The binder covers a surface of the Breznakia thiol peroxidase made mostly of loops, with some helical residues. Nonpolar side chains lie there among polar groups and backbone atoms available for hydrogen bonding.

Target sequence: MQKKHLYTRNLEPITAGTRLPNIVIFDNHEEEIDLHMIKKNKVYITVPSFGNHAIMNEIAKLDTIFKDFEDIDFYLISNEPVYTQKRLGSSKKLKTFKFLSDFKLRNFARYTGTYIYEISSLVKSIFIINEYDEIKYVQYYDDLYSNIDANIVVKELNNLLDI

Starting binder, an 81-residue minibinder: MEYFKPELDDFIDNLDDFLEANGITSPSDIDLDNPRQYLFLFFYINFYLDLLAEHPEKAKLSADEIFELFKEDLRERKRKR

In silico complex, binder last:
Amino acid sequence: MQKKHLYTRNLEPITAGTRLPNIVIFDNHEEEIDLHMIKKNKVYITVPSFGNHAIMNEIAKLDTIFKDFEDIDFYLISNEPVYTQKRLGSSKKLKTFKFLSDFKLRNFARYTGTYIYEISSLVKSIFIINEYDEIKYVQYYDDLYSNIDANIVVKELNNLLDI
Amino acid sequence: MEYFKPELDDFIDNLDDFLEANGITSPSDIDLDNPRQYLFLFFYINFYLDLLAEHPEKAKLSADEIFELFKEDLRERKRKR
């Protein structure tokens, strides 16, 4: 249940226990990436904007925590164009996150229910996915300001790695 | 907001002309494929996010109401120049 604001969403949220839909998105080099071709454990975090200081300060803290999970790929996603993501994201000196842009194809939003019409952007969310594209954990943050609970995420990453 | 400051200053100076020329009365009128309108959306989104972080009680406002607050914020900045 959302705590503070009702938003108009493009699709019902995805639940854990299913396979992530096949999604094509653009990477930081403006090349198409088929997410099902990533044969590793991976995490996708969506955000409304790489330009919001509170959000990106949170991301920087998670980046530091995640650096110790070498067998997992971490991706940060917005629907901003690649050139915008590069300009905004470079100021945070992230070491772990790789950027994906849903600007051109809008497919991540279409198939995951992360698009909120009121802000024309992706709500903050996190997807923890194994090498077979099975979703092990997912959380949407529709109130637009609640933080990702790093303790829960670390627990779920340890479960993913059987430790 | 430090990002895109010259562009923000341009929007502050020319808001009403920009809105009229592009037919923008609500956030849904913003053309995401137009680079200048996309940049306007960027400032609106970040105003929205910052407003709710500072004033969570405003989560009851509609997107249109928050858009009016955004426009008034820009008009007030112009008046203070």

The binder's second helix supplies most of the contacts. All structures and binding outcomes here are computed predictions, and none comes from an experiment. Each mutant is made from, and compared with, the best design so far, called the reference.

## Mutant 1

Q: Binder Asp50, in helix 2, hydrogen-bonds to target Asn52, and binder Pro56, in helix 3, rests on target Tyr145. What does D50N/P56E do?

A: It ranks far worse, and the model cannot place the binder reliably. Losing either the aspartate's charge or the proline's rigidity could matter, but the two effects are not separated.

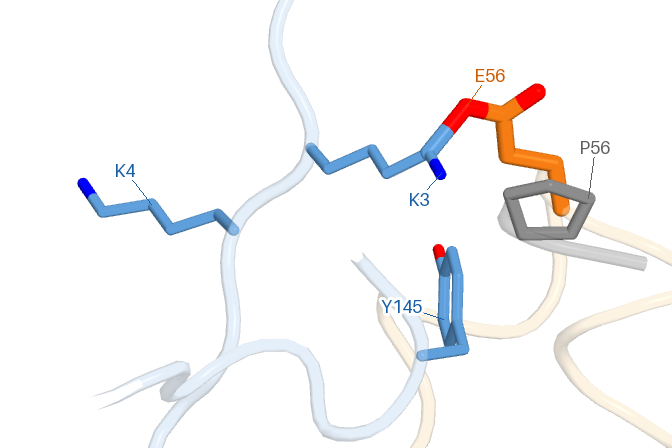
P56E near target Lys3, Lys4 and Tyr145, with the old side chain gray, the new one orange and target residues blue. Dashes in these pictures mark polar contacts in a single prediction; the text goes by what most predictions agree on, which may be fewer bonds.

## Mutant 2

Q: Binder Phe42, in helix 2, lies against target Gly51 and Leu88, while binder Ala63, in helix 4, meets target Glu118. How does F42P/A63F fare?

A: By the model, it is less likely to bind. No dependable pose emerges. Proline removes an aromatic surface and may distort helix 2, though the added bulk at position 63 could also contribute.

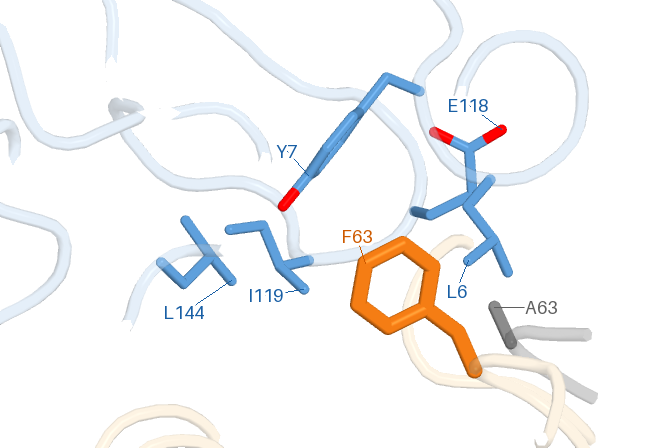
A63F with target Tyr7, Glu118, Ile119 and Leu144.

## Mutant 3

Q: In binder helix 2, Leu41 touches target Ser120, and Tyr48 touches target Ile119 and Leu144. What follows from L41H/Y48F?

A: This mutant ranks far better and becomes the reference. His41 keeps its Ser120 contact and hydrogen-bonds to the backbone of target Ile119, while Phe48 adds target Tyr7 to its partners. The binder's Met1 and Phe4 also gain contacts, although its Leu32 and Leu49 lose some packing. Both the new hydrogen bond and a ring with no hydroxyl to bury may help, so neither substitution earns sole credit.

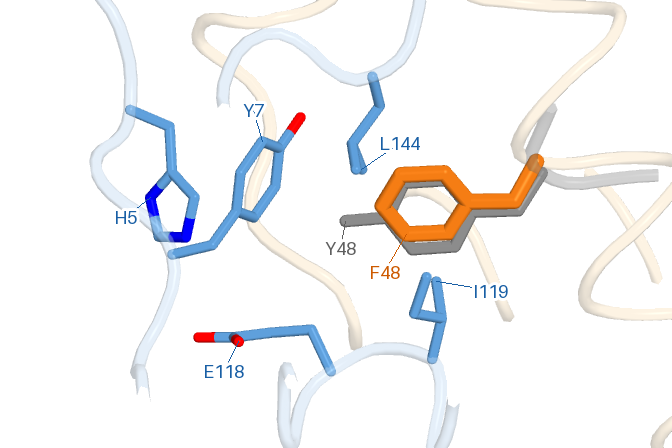
Y48F among target Tyr7, Ile119 and Leu144.

## Mutant 4

Q: Binder Ala59, in helix 3, only grazes target Tyr7. What is the effect of A59M?

A: The ranking is about the same, and the reference stays. Methionine reaches target His5, Tyr7 and Asp143, but the extra contact brings no evident benefit.

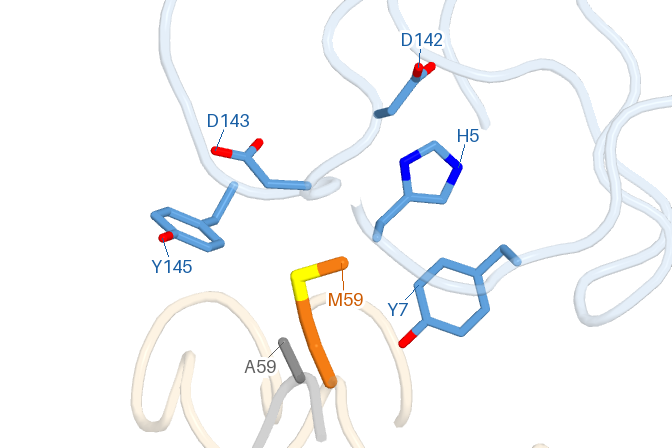
A59M beside target His5, Tyr7 and Asp143.

## Mutant 5

Q: Binder Asn46, in helix 2, hydrogen-bonds to target Ser49 and to both the side chain and backbone of target Asn52. What happens with N46R?

A: The model finds binding far less likely. Arginine loses those bonds and merely brushes target Gly51 and Asn52. A short amide, able to donate and accept hydrogen bonds, probably fits this loop as a long cation cannot.

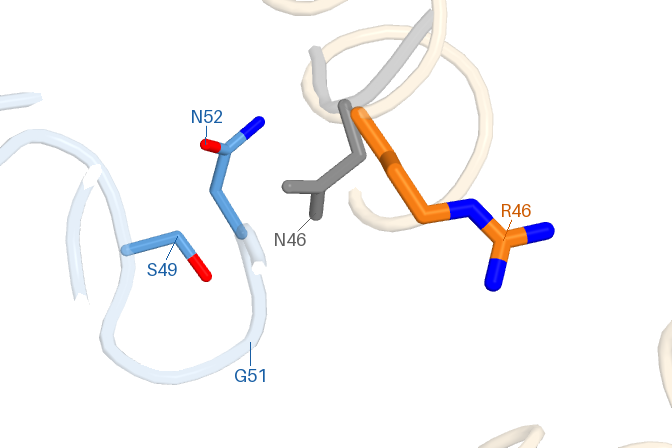
N46R at target Ser49, Gly51 and Asn52.

## Mutant 6

Q: Binder Phe48 nestles among target Tyr7, Ile119 and Leu144. How does F48M compare?

A: It ranks worse. Of those partners methionine retains only Ile119, and hydrogen bonds from binder Met1 and Tyr44 disappear. A broad ring seems to span this nonpolar patch better than a slender, flexible chain.

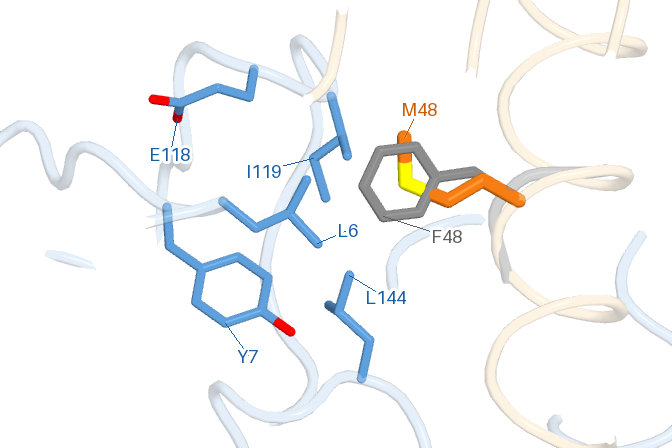
F48M with target Tyr7, Glu118, Ile119 and Leu144.

## Mutant 7

Q: Binder Ala53, in helix 2, has only glancing contact with target Tyr145. What does A53W do?

A: The ranking worsens. Tryptophan settles against target Ala54. Elsewhere, binder Asp33 gains a salt bridge to target Arg106, and binder Met1 loses its hydrogen bond to target His53. These mixed changes do not clearly explain the result.

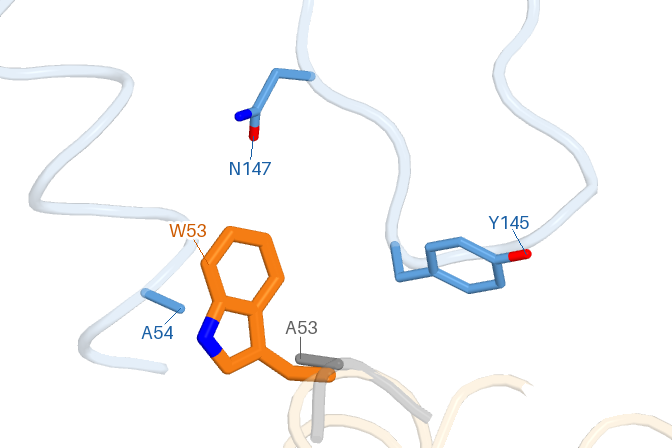
A53W near target Ala54, Tyr145 and Asn147.

## Mutant 8

Q: Binder Phe42 covers target Gly51 and Leu88, and binder Phe48 covers target Tyr7, Ile119 and Leu144. Where does F42Q/F48M rank?

A: Far worse than the reference. Gln42 trades its packing for a hydrogen bond to target Glu80, Met48 holds only target Ile119, and the binder's N-terminal contacts rearrange. Since F48M alone costs less, losing the ring at position 42 probably adds to the damage.

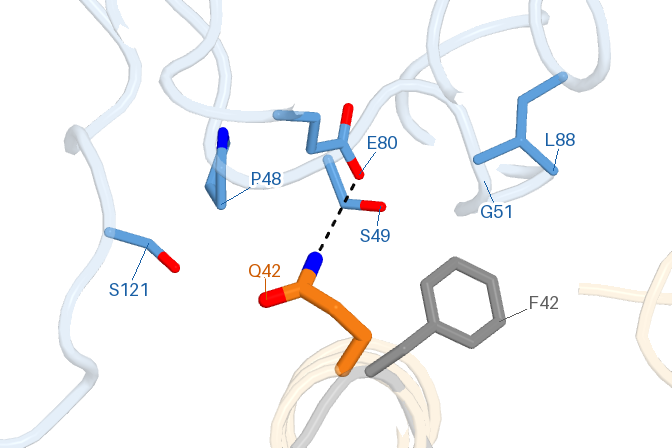
F42Q with target Gly51, Glu80 and Leu88.

## Mutant 9

Q: Binder Tyr38, in helix 2, leans on target Pro81. What is the effect of Y38W?

A: The mutant is more likely to bind, by the model, and becomes the reference, carrying L41H/Y48F with it. Tryptophan keeps target Pro81 and also reaches target Glu80 and Thr84. Its larger ring system likely helps by covering more of this surface.

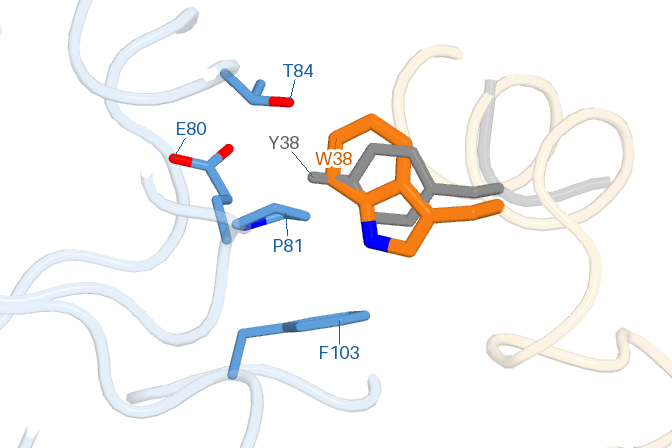
Y38W against target Glu80, Pro81 and Thr84.

## Mutant 10

Q: Tyr3, in the binder's N-terminal loop, touches target Gly51, His53 and Leu88, and hydrogen-bonds to target Ser91 and the Leu88 backbone. How does Y3S fare?

A: It ranks far worse. Serine gives up all these contacts, leaving a hydrogen bond from its backbone to target Arg87. It is presumably too small to anchor the loop.

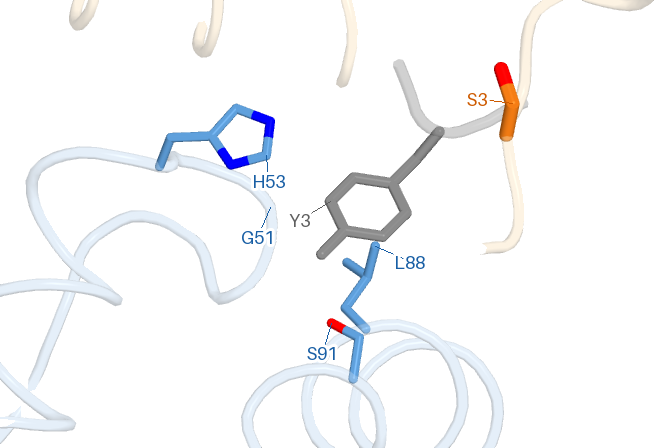
Y3S with target Gly51, His53, Leu88 and Ser91.

## Mutant 11

Q: In binder helix 2, Leu49 meets target Pro48 and Asn52, and Leu52 meets target Leu144. What follows from L49F/L52V?

A: Binding becomes far less likely in the model. Phe49 contacts target Pro48, Ile55, Ile119 and Leu144, while Val52 scarcely reaches target Leu144 and Tyr145. Binder Tyr44 loses its hydrogen bond, and binder Asn46 swaps a side-chain bond to target Asn52 for one from its backbone. The ring may shift the helix, or valine may be too short.

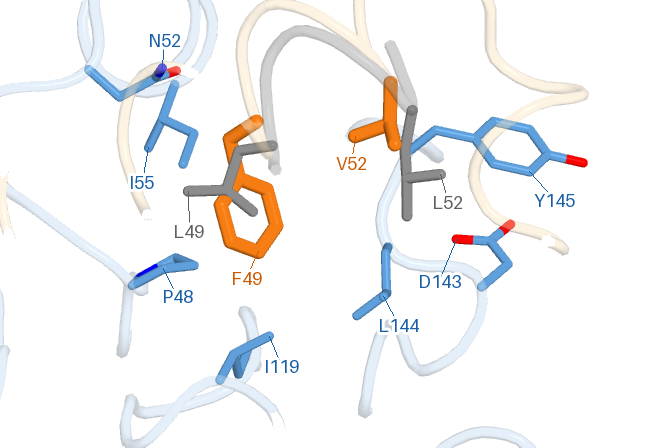
L49F/L52V among target Pro48, Asn52, Ile55, Ile119 and Leu144.

## Mutant 12

Q: Binder Phe48 still contacts target Tyr7, Ile119 and Leu144. What happens with F48W?

A: The ranking hardly moves, so Phe48 stays. On the target, tryptophan keeps Tyr7 and Ile119 and exchanges Leu144 for Glu118, whose backbone loses its bond to binder Tyr44. Set beside F48M, this suggests that a ring reaching Tyr7 is the useful feature.

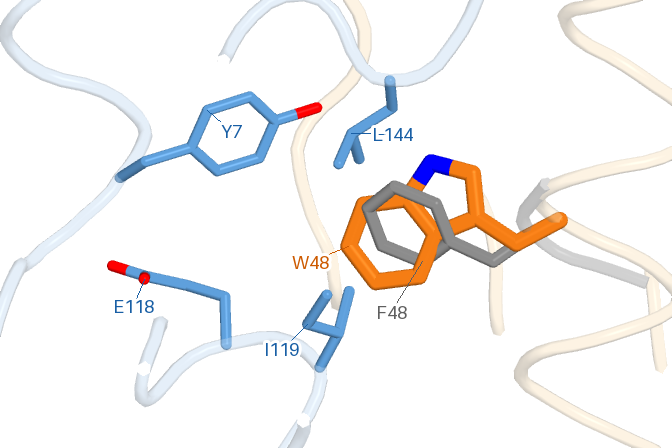
F48W beside target Tyr7, Glu118, Ile119 and Leu144.

## Mutant 13

Q: Binder Ala53 skims target Tyr145, and binder Lys60, in helix 3, skims target His5. How does A53V/K60E compare?

A: It ranks worse. Val53 now sits against Tyr145, and Glu60 lightly touches target Lys4 and His5. Binder Asn46 loses its hydrogen bond to target Ser49, a possible cause that cannot be assigned to either substitution.

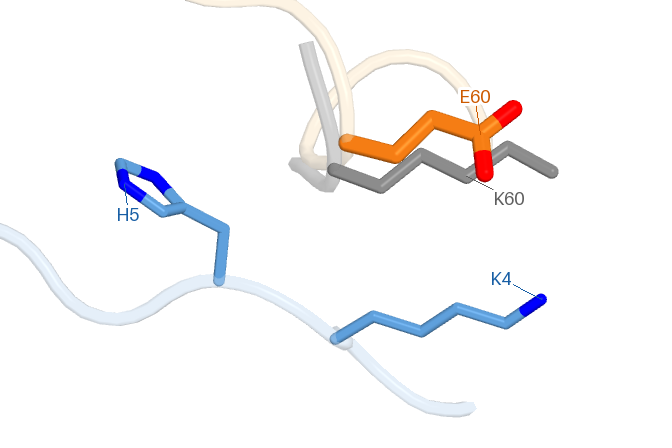
K60E near target Lys4 and His5.

## Mutant 14

Q: Binder Pro56 rests on target Tyr145. What does P56W do?

A: The model rates it less likely to bind. Tryptophan touches the same tyrosine, so the contacts offer no explanation. Proline's constrained backbone may help shape helix 3.

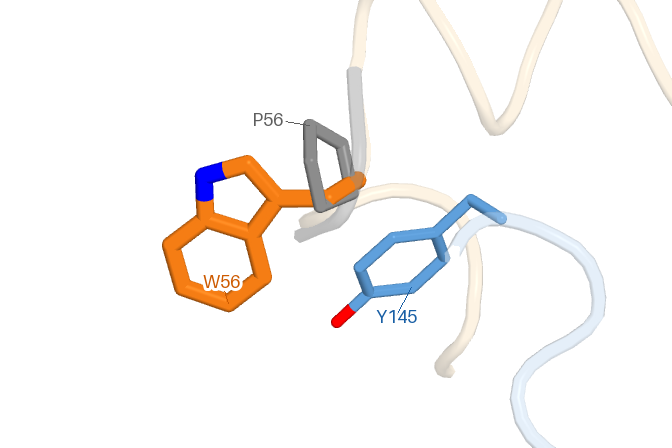
P56W beside target Tyr145.

## Mutant 15

Q: Binder His41 touches target Ser120 and bonds to the target's Ile119 backbone, while binder Phe42 meets target Gly51 and Leu88. Where does H41Y/F42V rank?

A: It comes out far worse, with no trustworthy placement on the target. Tyrosine may be unable to reproduce histidine's hydrogen bond, and valine offers less surface and suits helices poorly. Either could be responsible.

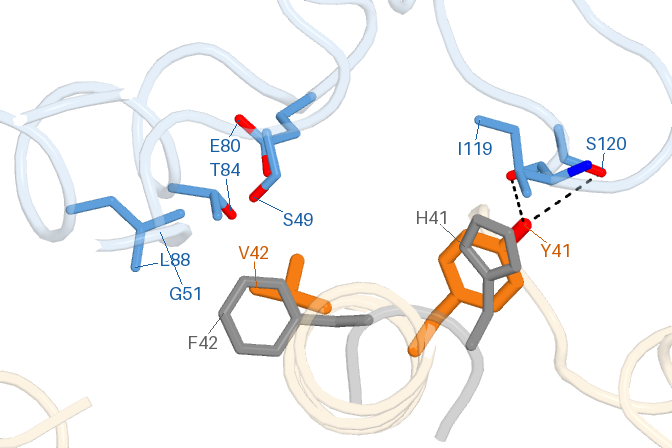
H41Y/F42V with target Gly51, Leu88, Ile119 and Ser120.

## Mutant 16

Q: Binder His41 engages target Ile119 and Ser120, and binder Phe48 engages target Tyr7, Ile119 and Leu144. What is the effect of H41Y/F48Y?

A: By the model, this mutant is far less likely to bind. Its pose is too uncertain to read. Sharing H41Y with the previous mutant casts suspicion on that substitution, but the restored hydroxyl at position 48 may also hurt.

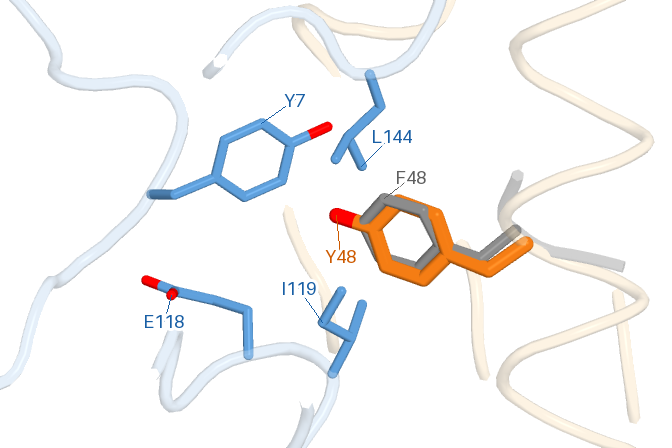
F48Y among target Tyr7, Ile119 and Leu144.

## Mutant 17

Q: Binder Tyr3 lies against target Gly51, His53 and Leu88, with hydrogen bonds to target Ser91 and the Leu88 backbone. How does Y3F fare?

A: It ranks about level with the reference, which is kept. Phenylalanine contacts target Gly51, Leu88 and Ser91 without those hydrogen bonds. Together with Y3S, this suggests that the ring matters much more than the hydroxyl.

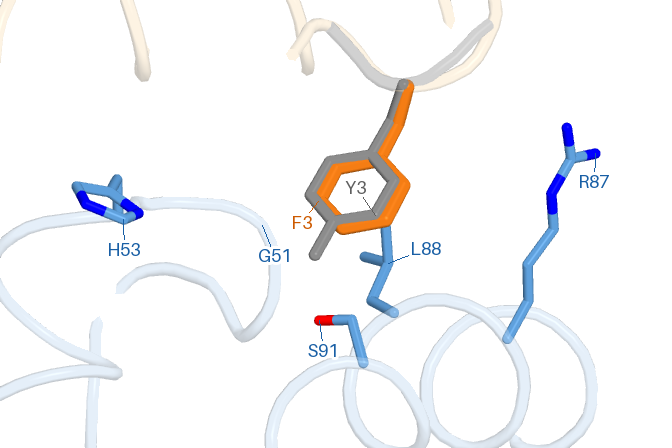
Y3F with target Gly51, His53, Leu88 and Ser91.

## What the target wants

The best design carries Y38W/L41H/Y48F and ranks far better than the start, with a confidently predicted interface.

Final sequence: MEYFKPELDDFIDNLDDFLEANGITSPSDIDLDNPRQWLFHFFYINFFLDLLAEHPEKAKLSADEIFELFKEDLRERKRKR

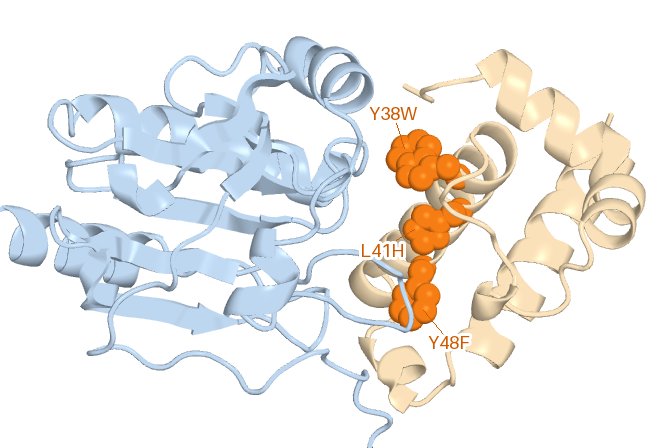
The final complex, with the target pale blue, the binder pale orange and the Y38W/L41H/Y48F side chains as orange spheres.

The predictions favor aromatic side chains at several binder positions: tyrosine or phenylalanine at 3, against target Gly51 and Leu88; tryptophan at 38, over target Pro81; and phenylalanine or tryptophan at 48, reaching target Tyr7 and Ile119. Binder Phe42 probably belongs with them, though it is never changed alone. The favored polar residues are binder Asn46, bonding to target Ser49 and Asn52, and, less certainly, binder His41, bonding to the target's Ile119 backbone.

The predictions disfavor replacing those rings with small or flexible side chains, lengthening position 46 to arginine, and placing tryptophan at 53 or 56. A paired substitution also argues for keeping the leucines at 49 and 52. Extra contact alone, as with methionine at 59, need not make predicted binding more likely.